Student: A glutamate on one of the target's helices meets both an arginine and a threonine of the starting nanobody. The target is a Tetratrico peptide repeat group 5 domain-containing protein from Geodermatophilaceae.

The target sequence is: MLACWRWDETRDPALESELRAGADLHPSTRVDLADLLRTAGRLDEARSALEAGALRSEEESWRPLGSLLAEEFDHPVAAAAAYRAGIDAGDLHCHHDLGVLLLDQGDVDGAIEQLLRGAEGGDQLAARVLRQVLDAES

The starting nanobody is: QVQLQESGGGLVQAGGSLRLSCAASGTIGRLGNVGWYRQAPGKEREFVATISPGGSTNYADSVKGRFTISRDNAKNTVYLQMNSLKPEDTAVYYCAVERLTYFGGFYWGQGTQVTVSS

Computed backbone of the complex, before any changes:
Amino acid sequence: MLACWRWDETRDPALESELRAGADLHPSTRVDLADLLRTAGRLDEARSALEAGALRSEEESWRPLGSLLAEEFDHPVAAAAAYRAGIDAGDLHCHHDLGVLLLDQGDVDGAIEQLLRGAEGGDQLAARVLRQVLDAES
Amino acid sequence: QVQLQESGGGLVQAGGSLRLSCAASGTIGRLGNVGWYRQAPGKEREFVATISPGGSTNYADSVKGRFTISRDNAKNTVYLQMNSLKPEDTAVYYCAVERLTYFGGFYWGQGTQVTVSS
């Protein structure tokens, strides 16, 4: 049975052992394990899981790692570094998350640049947020 | 991060009115959907109203025609005008702002108590 589908559907914390067993086999399962740990307030364990994925060159780990660092650890410099690593690894959705982080820091011009790159790469949320930022500036 | 502060709650007689306010800090607070939710004692939190950054609104059936959500983007503030209040509207009212990052969900305010006496 696919524990990651059951996690998405139920968010049942009893799935931890199944997600952990699959984490080294499937990068998406590692990300779901980290989300379970984050939801349970086990933030250091969630961070360690995503860092392990990043060390294994699993591109799927960078975007959630950046969001965890920014939102749960209040580490914006480390979060930006994780998002840039995700961009370098080919995860164009990291442009969106980096753009949002830059907005939070007051860097509107940098945010517009990043959101535009995400939108050009097909990220629909980046396109939506870009439009809203540009409307606010008009 | 977005910080939210609700205000405007209180005690009111049935048939009366209150206006709730939700002030959001930061640029991100005006870029996402904003909603009001409420939770009565012993019940689950329930949806009340939402407003998009562009002003599009949506309401729970139980409040349609009585409640109006609006936003003032210059003040980064969202309002809930509550008219024709009923005892059933008694709850803690929460402001919620859409999180725009990977994990999604909402930033939540602390809540403001609304009590409607008969």

How do they fit together?

Tutor: All structures and outcomes here are computed, with each effect coming from a comparison of modelled interfaces rather than a measurement. Numbering is sequential along each chain, with no antibody scheme.

That glutamate is Glu71, which forms a salt bridge with Arg99 and a hydrogen bond with Thr101 in the binder's CDR3 loop. In the same loop, Glu98 pairs with target Arg128, while Tyr102 and Phe103 lie against the helices around target Pro64. CDR1 rests on target Val100, Asp104, Gln132 and Val133, and CDR2 also touches Gln132.

Student: What does S52D do in CDR2?

Tutor: It is predicted to be tolerated, with no real gain, so the starting design remains the incumbent, the best so far and the basis for the next variant. Neither serine nor aspartate keeps steady contact with the target, which probably explains the indifference.

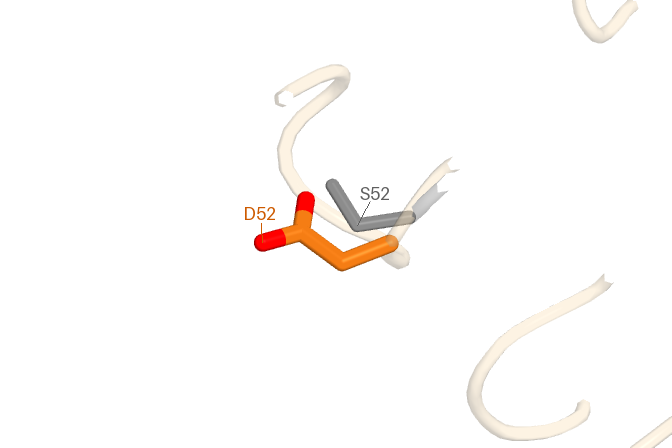
Close-up of S52D, with the old side chain gray and the new one orange; target residues, blue in these close-ups, are too distant to appear here. In every panel, a dashed line is a polar contact in that particular model; the text follows the consensus of the predictions, so the two can differ.

Student: What about I28D together with Y102F?

Tutor: Predicted affinity falls sharply. Binder Ile28 lies against target Val100 and Asp104, while Tyr102 contacts target Val31, Arg63 and Pro64. The variant cannot be placed reliably, so its new contacts are unknown. An aspartate might repel Asp104, or the tyrosine hydroxyl might be missed, but the effects cannot be separated.

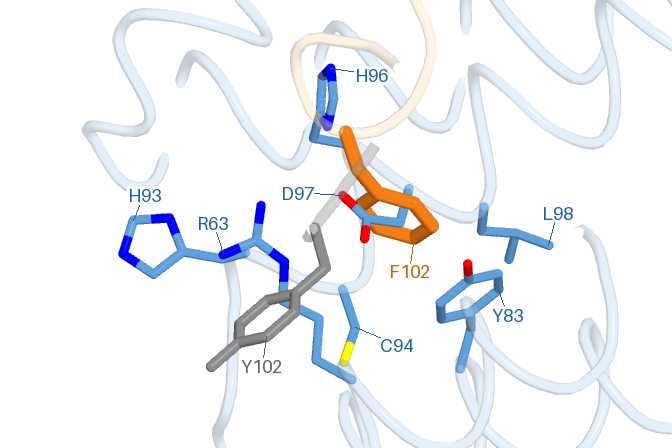
Y102F, with the variant laid onto the earlier design's pose, near target residues including Arg63, Tyr83, His96 and Asp97.

Student: And F103R?

Tutor: The calculation disfavors it. Binder Phe103 sits against target Asp35, Arg38, Pro64, Ser67 and Leu68, whereas the arginine variant has no dependable binding geometry. A positive charge may be unwelcome beside Arg38.

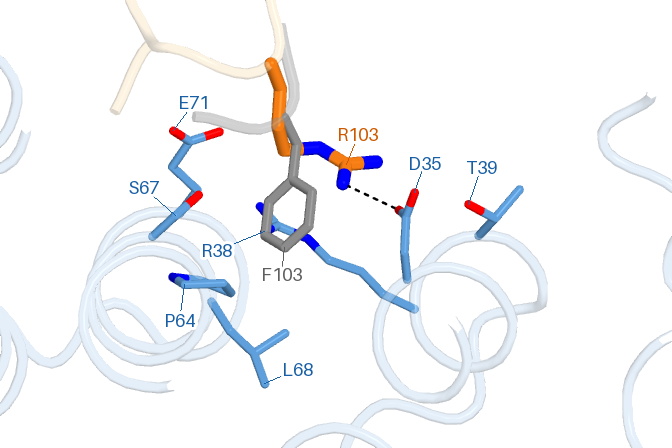
F103R among target residues including Asp35, Arg38, Pro64 and Leu68.

Student: How does N33R with Y107F fare?

Tutor: The pair is predicted to weaken binding. Binder Asn33 only grazes target Arg128, as Tyr107 does target Glu71, and the variant's placement is uncertain. Repulsion between arginines is possible, but such faint contacts explain little.

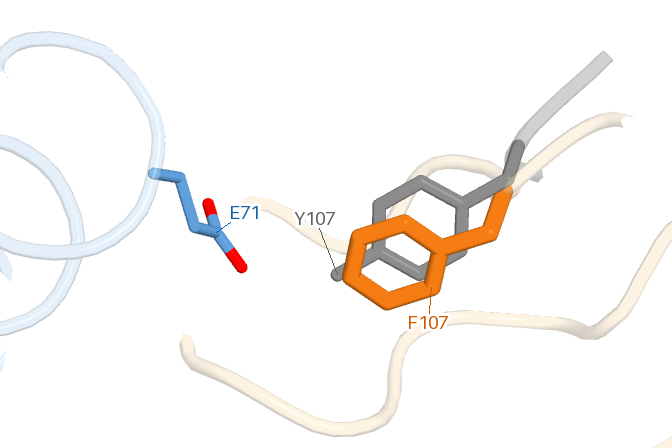
Y107F beside target Glu71.

Student: What happens with R99K?

Tutor: Predicted affinity is about unchanged, and the incumbent stays. Lysine preserves the salt bridge to target Glu71, suggesting that either positive side chain can serve. Elsewhere, binder Glu98 loses its bridge to target Arg128, and Leu100 its backbone hydrogen bond to target His96, without an evident net cost.

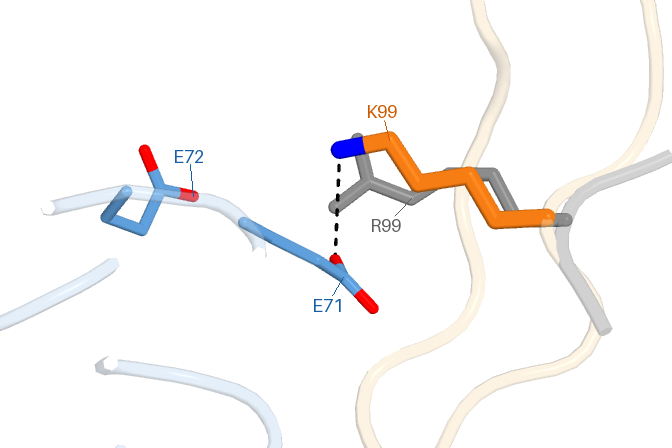
R99K with target Glu71 and Glu72.

Student: And F103N?

Tutor: This substitution is predicted to be very damaging. It removes the ring that lies against target Pro64 and Leu68, and no trustworthy arrangement emerges. A polar amide may be a poor match for that partly nonpolar patch, or it may alter the loop's shape.

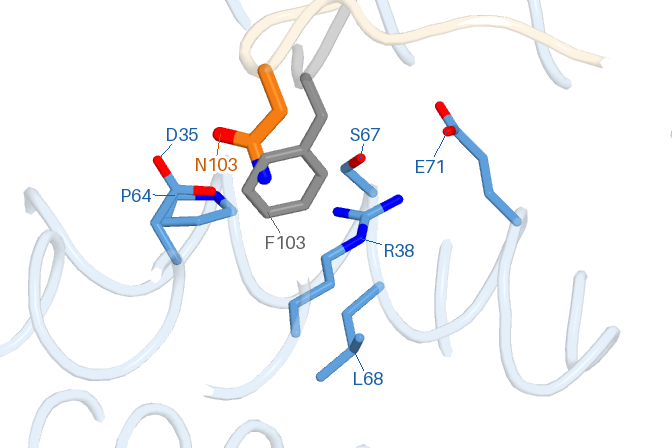
F103N near target Asp35, Arg38, Pro64, Ser67, Leu68 and Glu71.

Student: What does G32D do in CDR1?

Tutor: Predicted affinity falls. Binder Gly32 just brushes target Arg128, so an aspartate might seem a natural partner, yet the variant settles into no clear position. Perhaps there is little room for a side chain, or the loop needs glycine's backbone freedom.

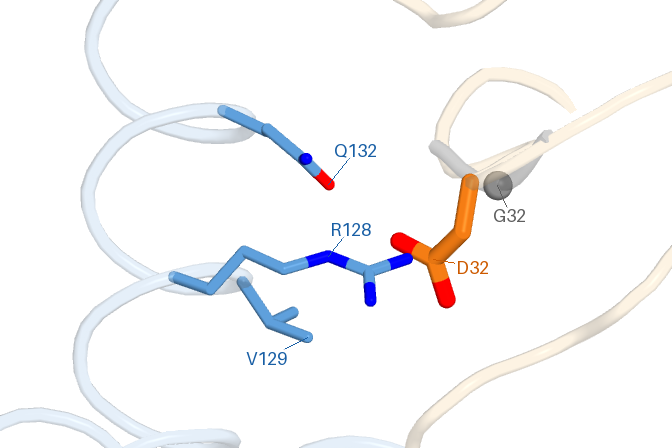
G32D, with the variant laid onto the earlier design's pose, beside target Arg128, Val129 and Gln132.

Student: What about R99D?

Tutor: It is strongly disfavored by the calculation. Binder Arg99 pairs with target Glu71, and aspartate would bring a negative charge toward that glutamate and its neighbor Glu72. The new contacts are unresolved, but charge repulsion fits both this result and the tolerance of lysine.

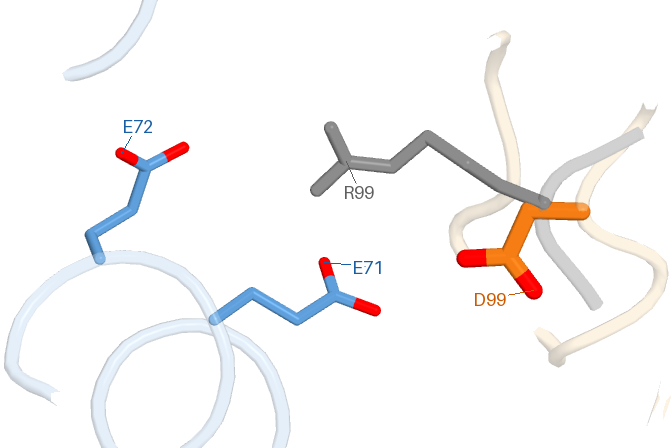
R99D, with the variant laid onto the earlier design's pose, near target Glu71 and Glu72.

Student: And R30L combined with Y102W?

Tutor: Together they are predicted to weaken binding. Binder Arg30 has only a glancing contact with target Ala136, while Tyr102 nestles against target Arg63 and Pro64 and hydrogen-bonds through its backbone to Asp97. The variant's geometry is doubtful. Tryptophan may be too bulky, though losing the arginine could also matter.

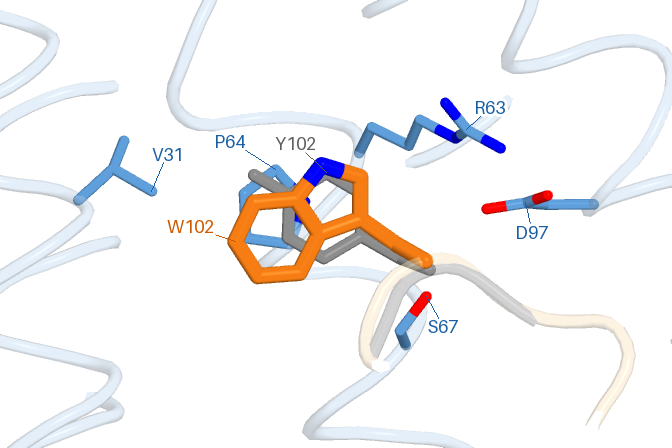
Y102W among target Val31, Arg63, Pro64, Ser67 and Asp97.

Student: How about L100I with Y102D?

Tutor: Predicted affinity drops steeply. Binder Leu100 has a backbone hydrogen bond to target His96, which isoleucine's branching near the backbone could disturb. Aspartate at 102 trades an aromatic surface for a negative charge near target Asp97. With no credible model of this complex, either could be responsible.

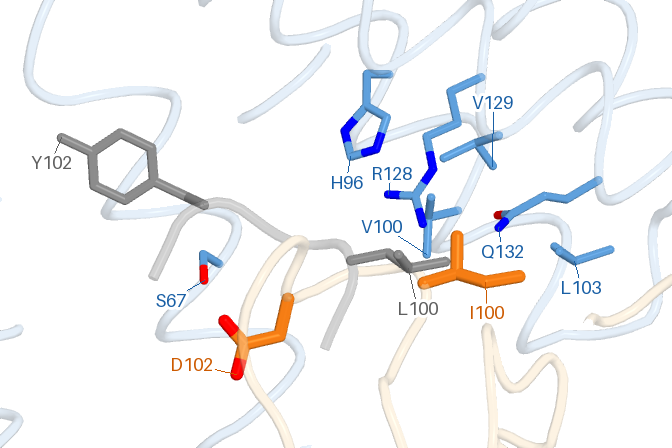
L100I and Y102D with target residues including Ser67, His96, Val100 and Val129.

Student: What does T101K do?

Tutor: It is predicted to weaken binding greatly. Binder Thr101 touches and hydrogen-bonds to target Glu71. Lysine could in principle pair with that acid, but the variant finds no convincing fit. The position may have room only for a compact side chain.

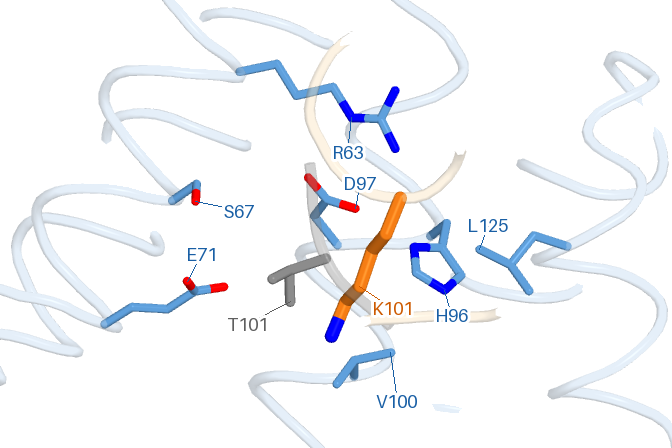
T101K near target residues including Ser67, Glu71, Asp97 and Val100.

Student: And P53I in CDR2?

Tutor: Predicted affinity rises, and this variant becomes the incumbent. Where proline touches target Gln132, isoleucine reaches target Val100 and Leu103, plausibly burying more nonpolar surface. The nanobody also shifts, so that its Arg30 gains a salt bridge with target Asp104 and its Ser52 meets Gln132.

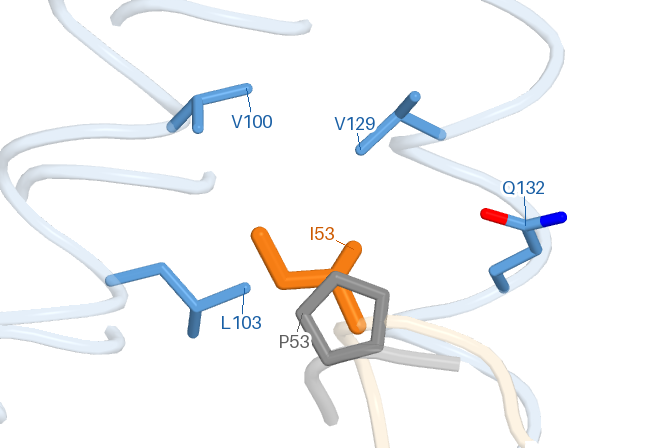
P53I, with the old binder laid onto the new pose, near target Val100, Leu103, Val129 and Gln132.

Student: With Ile53 carried forward, what does L100F do?

Tutor: It is predicted to be tolerated but no better, so leucine stays. Binder Leu100 now contacts target Val129, and phenylalanine extends that to Leu125 and Arg128. However, binder Ser52 leaves target Gln132, and Tyr102 loses its backbone hydrogen bonds to target Ser67 and Asp97. Gains and losses may cancel.

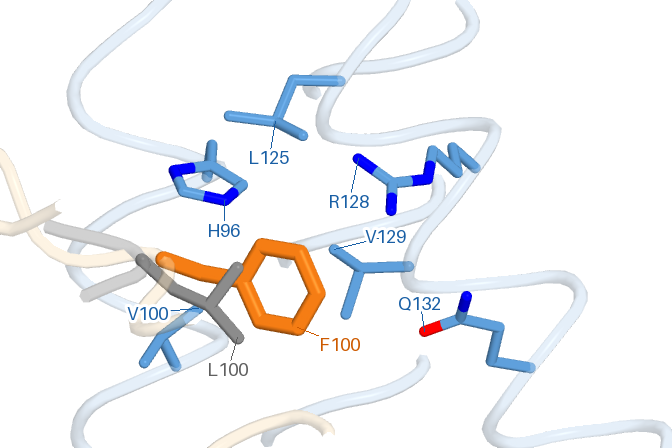
L100F among target residues including Leu125, Arg128 and Val129.

Student: What about R99N with T101W?

Tutor: The calculation heavily disfavors this pair. In the incumbent, Arg99 bridges to target Glu71 and Glu72, despite lying near target Arg38, and Thr101 hydrogen-bonds to Glu71. The variant cannot be positioned with confidence. Lost charge, added bulk or both could be the cause.

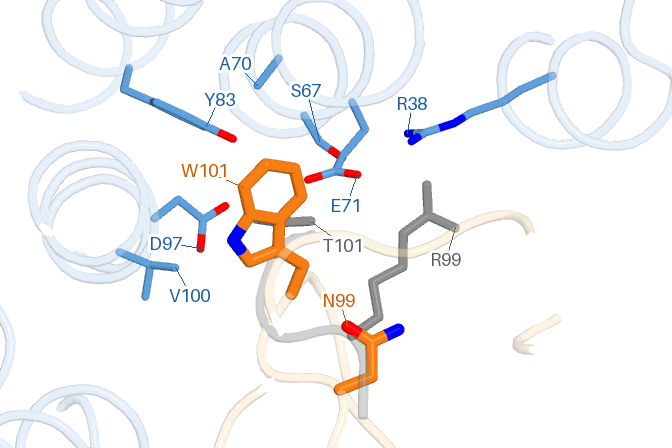
T101W and R99N with target residues including Arg38, Glu71, Asp97 and Val100.

Student: And F103P?

Tutor: This is predicted to be advantageous, and it joins P53I in the incumbent. Proline gives up phenylalanine's contacts around target Pro64 and makes no lasting ones itself, so the benefit is presumably indirect, perhaps through a more constrained CDR3 backbone. The nanobody shifts again: its Arg30 meets target Leu103, Asn33 hydrogen-bonds to target Gln132, and Ile53 moves from Leu103 to Gln132. Binder Thr101 no longer presses against target Glu71, nor Tyr102 against target Val31. The ring at 103 is evidently dispensable in this setting.

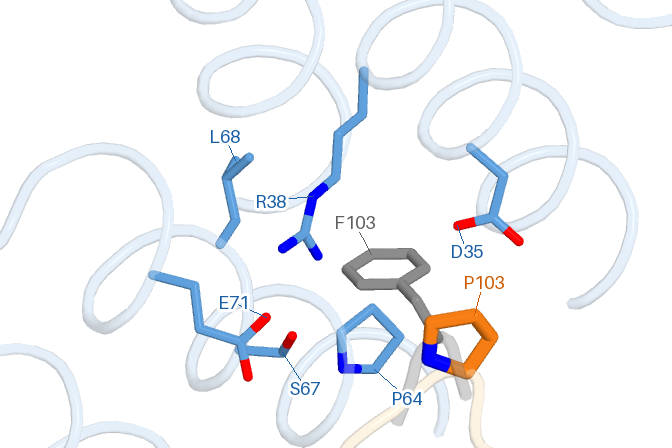
F103P near target Asp35, Arg38, Pro64, Ser67, Leu68 and Glu71.

Student: What happens with G29I and S52D together?

Tutor: They are predicted to strengthen binding greatly, and both enter the incumbent. Binder Gly29 scarcely reaches target Glu71, whereas Ile29 forms a backbone hydrogen bond to it and lies against both Glu71 and Asp104. Asp52 touches target Gln132, as serine does. Binder Asn33 gains a hydrogen bond to target Arg128, Ile53 regains target Leu103, and Leu100 reaches target Leu125, although Arg30 sits less snugly against Asp104. The new contacts and the earlier neutrality of S52D point toward Ile29, but neither substitution is tested alone on this background.

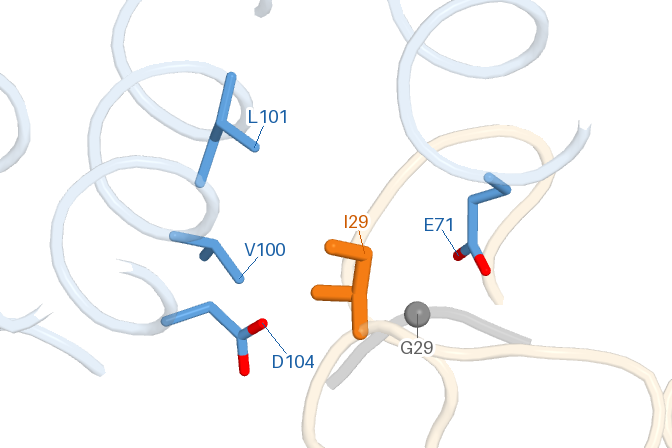
G29I with target Glu71, Val100, Leu101 and Asp104.

Student: How does L100R with Y102N fare?

Tutor: Predicted affinity falls a long way. Binder Leu100 occupies a nonpolar patch of target Val100, Leu125 and Val129, where a charge would probably be costly. Tyr102 hydrogen-bonds to target Asp35 and spans Arg63, Pro64 and Ser67, a reach asparagine lacks. The variant's contacts are uncertain, and neither substitution can be singled out.

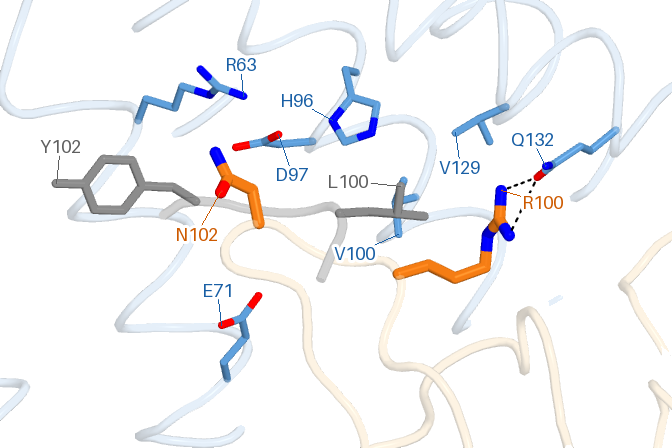
Y102N and L100R with target residues including Arg63, Asp97, Val100 and Val129.

Student: And I53L?

Tutor: It is predicted to be severely damaging. Like isoleucine, leucine touches target Leu103, but it loses Gln132. Binder Asn33 also loses its hydrogen bonds to target Arg128 and Gln132, and Ile29 no longer nestles against target Glu71. Since the two side chains are isomers, shape seems to matter beyond hydrophobicity.

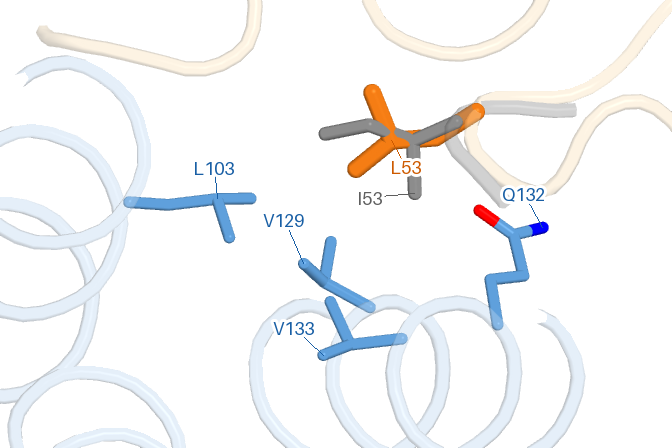
I53L beside target Leu103, Val129, Gln132 and Val133.

Student: Which design is best overall?

Tutor: The incumbent carrying G29I, S52D, P53I and F103P. Its predicted affinity is far above that of the start, and its interface is modelled with confidence.

Its sequence is: QVQLQESGGGLVQAGGSLRLSCAASGTIIRLGNVGWYRQAPGKEREFVATIDIGGSTNYADSVKGRFTISRDNAKNTVYLQMNSLKPEDTAVYYCAVERLTYPGGFYWGQGTQVTVSS

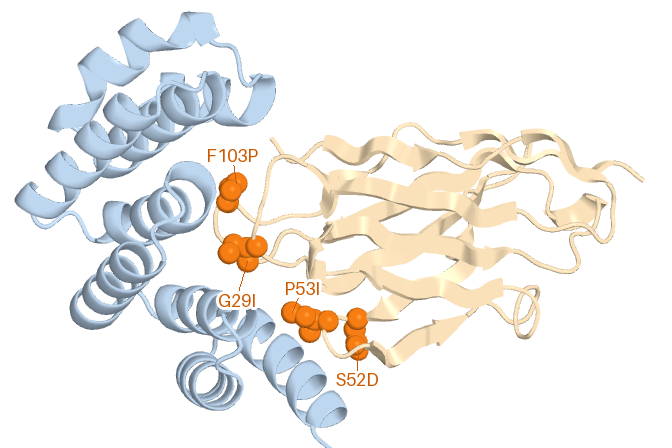
The whole final complex, with the target pale blue, the binder pale orange and the side chains that differ from the start as orange spheres.

Student: So what does this target want from a binder?

Tutor: The predictions favor surrounding target Glu71, with a positive side chain at binder position 99 and hydrogen bonds from Thr27 and the backbones of Ile28 and Ile29. Other polar partners complete the fit: binder Arg30 with target Asp104, Glu98 with target Arg128, and Asn33 with target Arg128 and Gln132.

On the nonpolar surface, they favor isoleucine at binder position 53 against target Leu103, and leucine at 100 against target Val100, Leu125 and Val129, with phenylalanine tolerated there on an earlier background. They also favor a compact threonine at 101, glycine at 32, and proline at 103, apparently for loop shape. Binder Tyr102 looks worth keeping against target Asp35, Arg63 and Pro64, although it is never changed alone.

The predictions argue against aspartate at binder positions 32 and 99, lysine at 101, arginine or asparagine at 103, and even leucine in place of isoleucine at 53.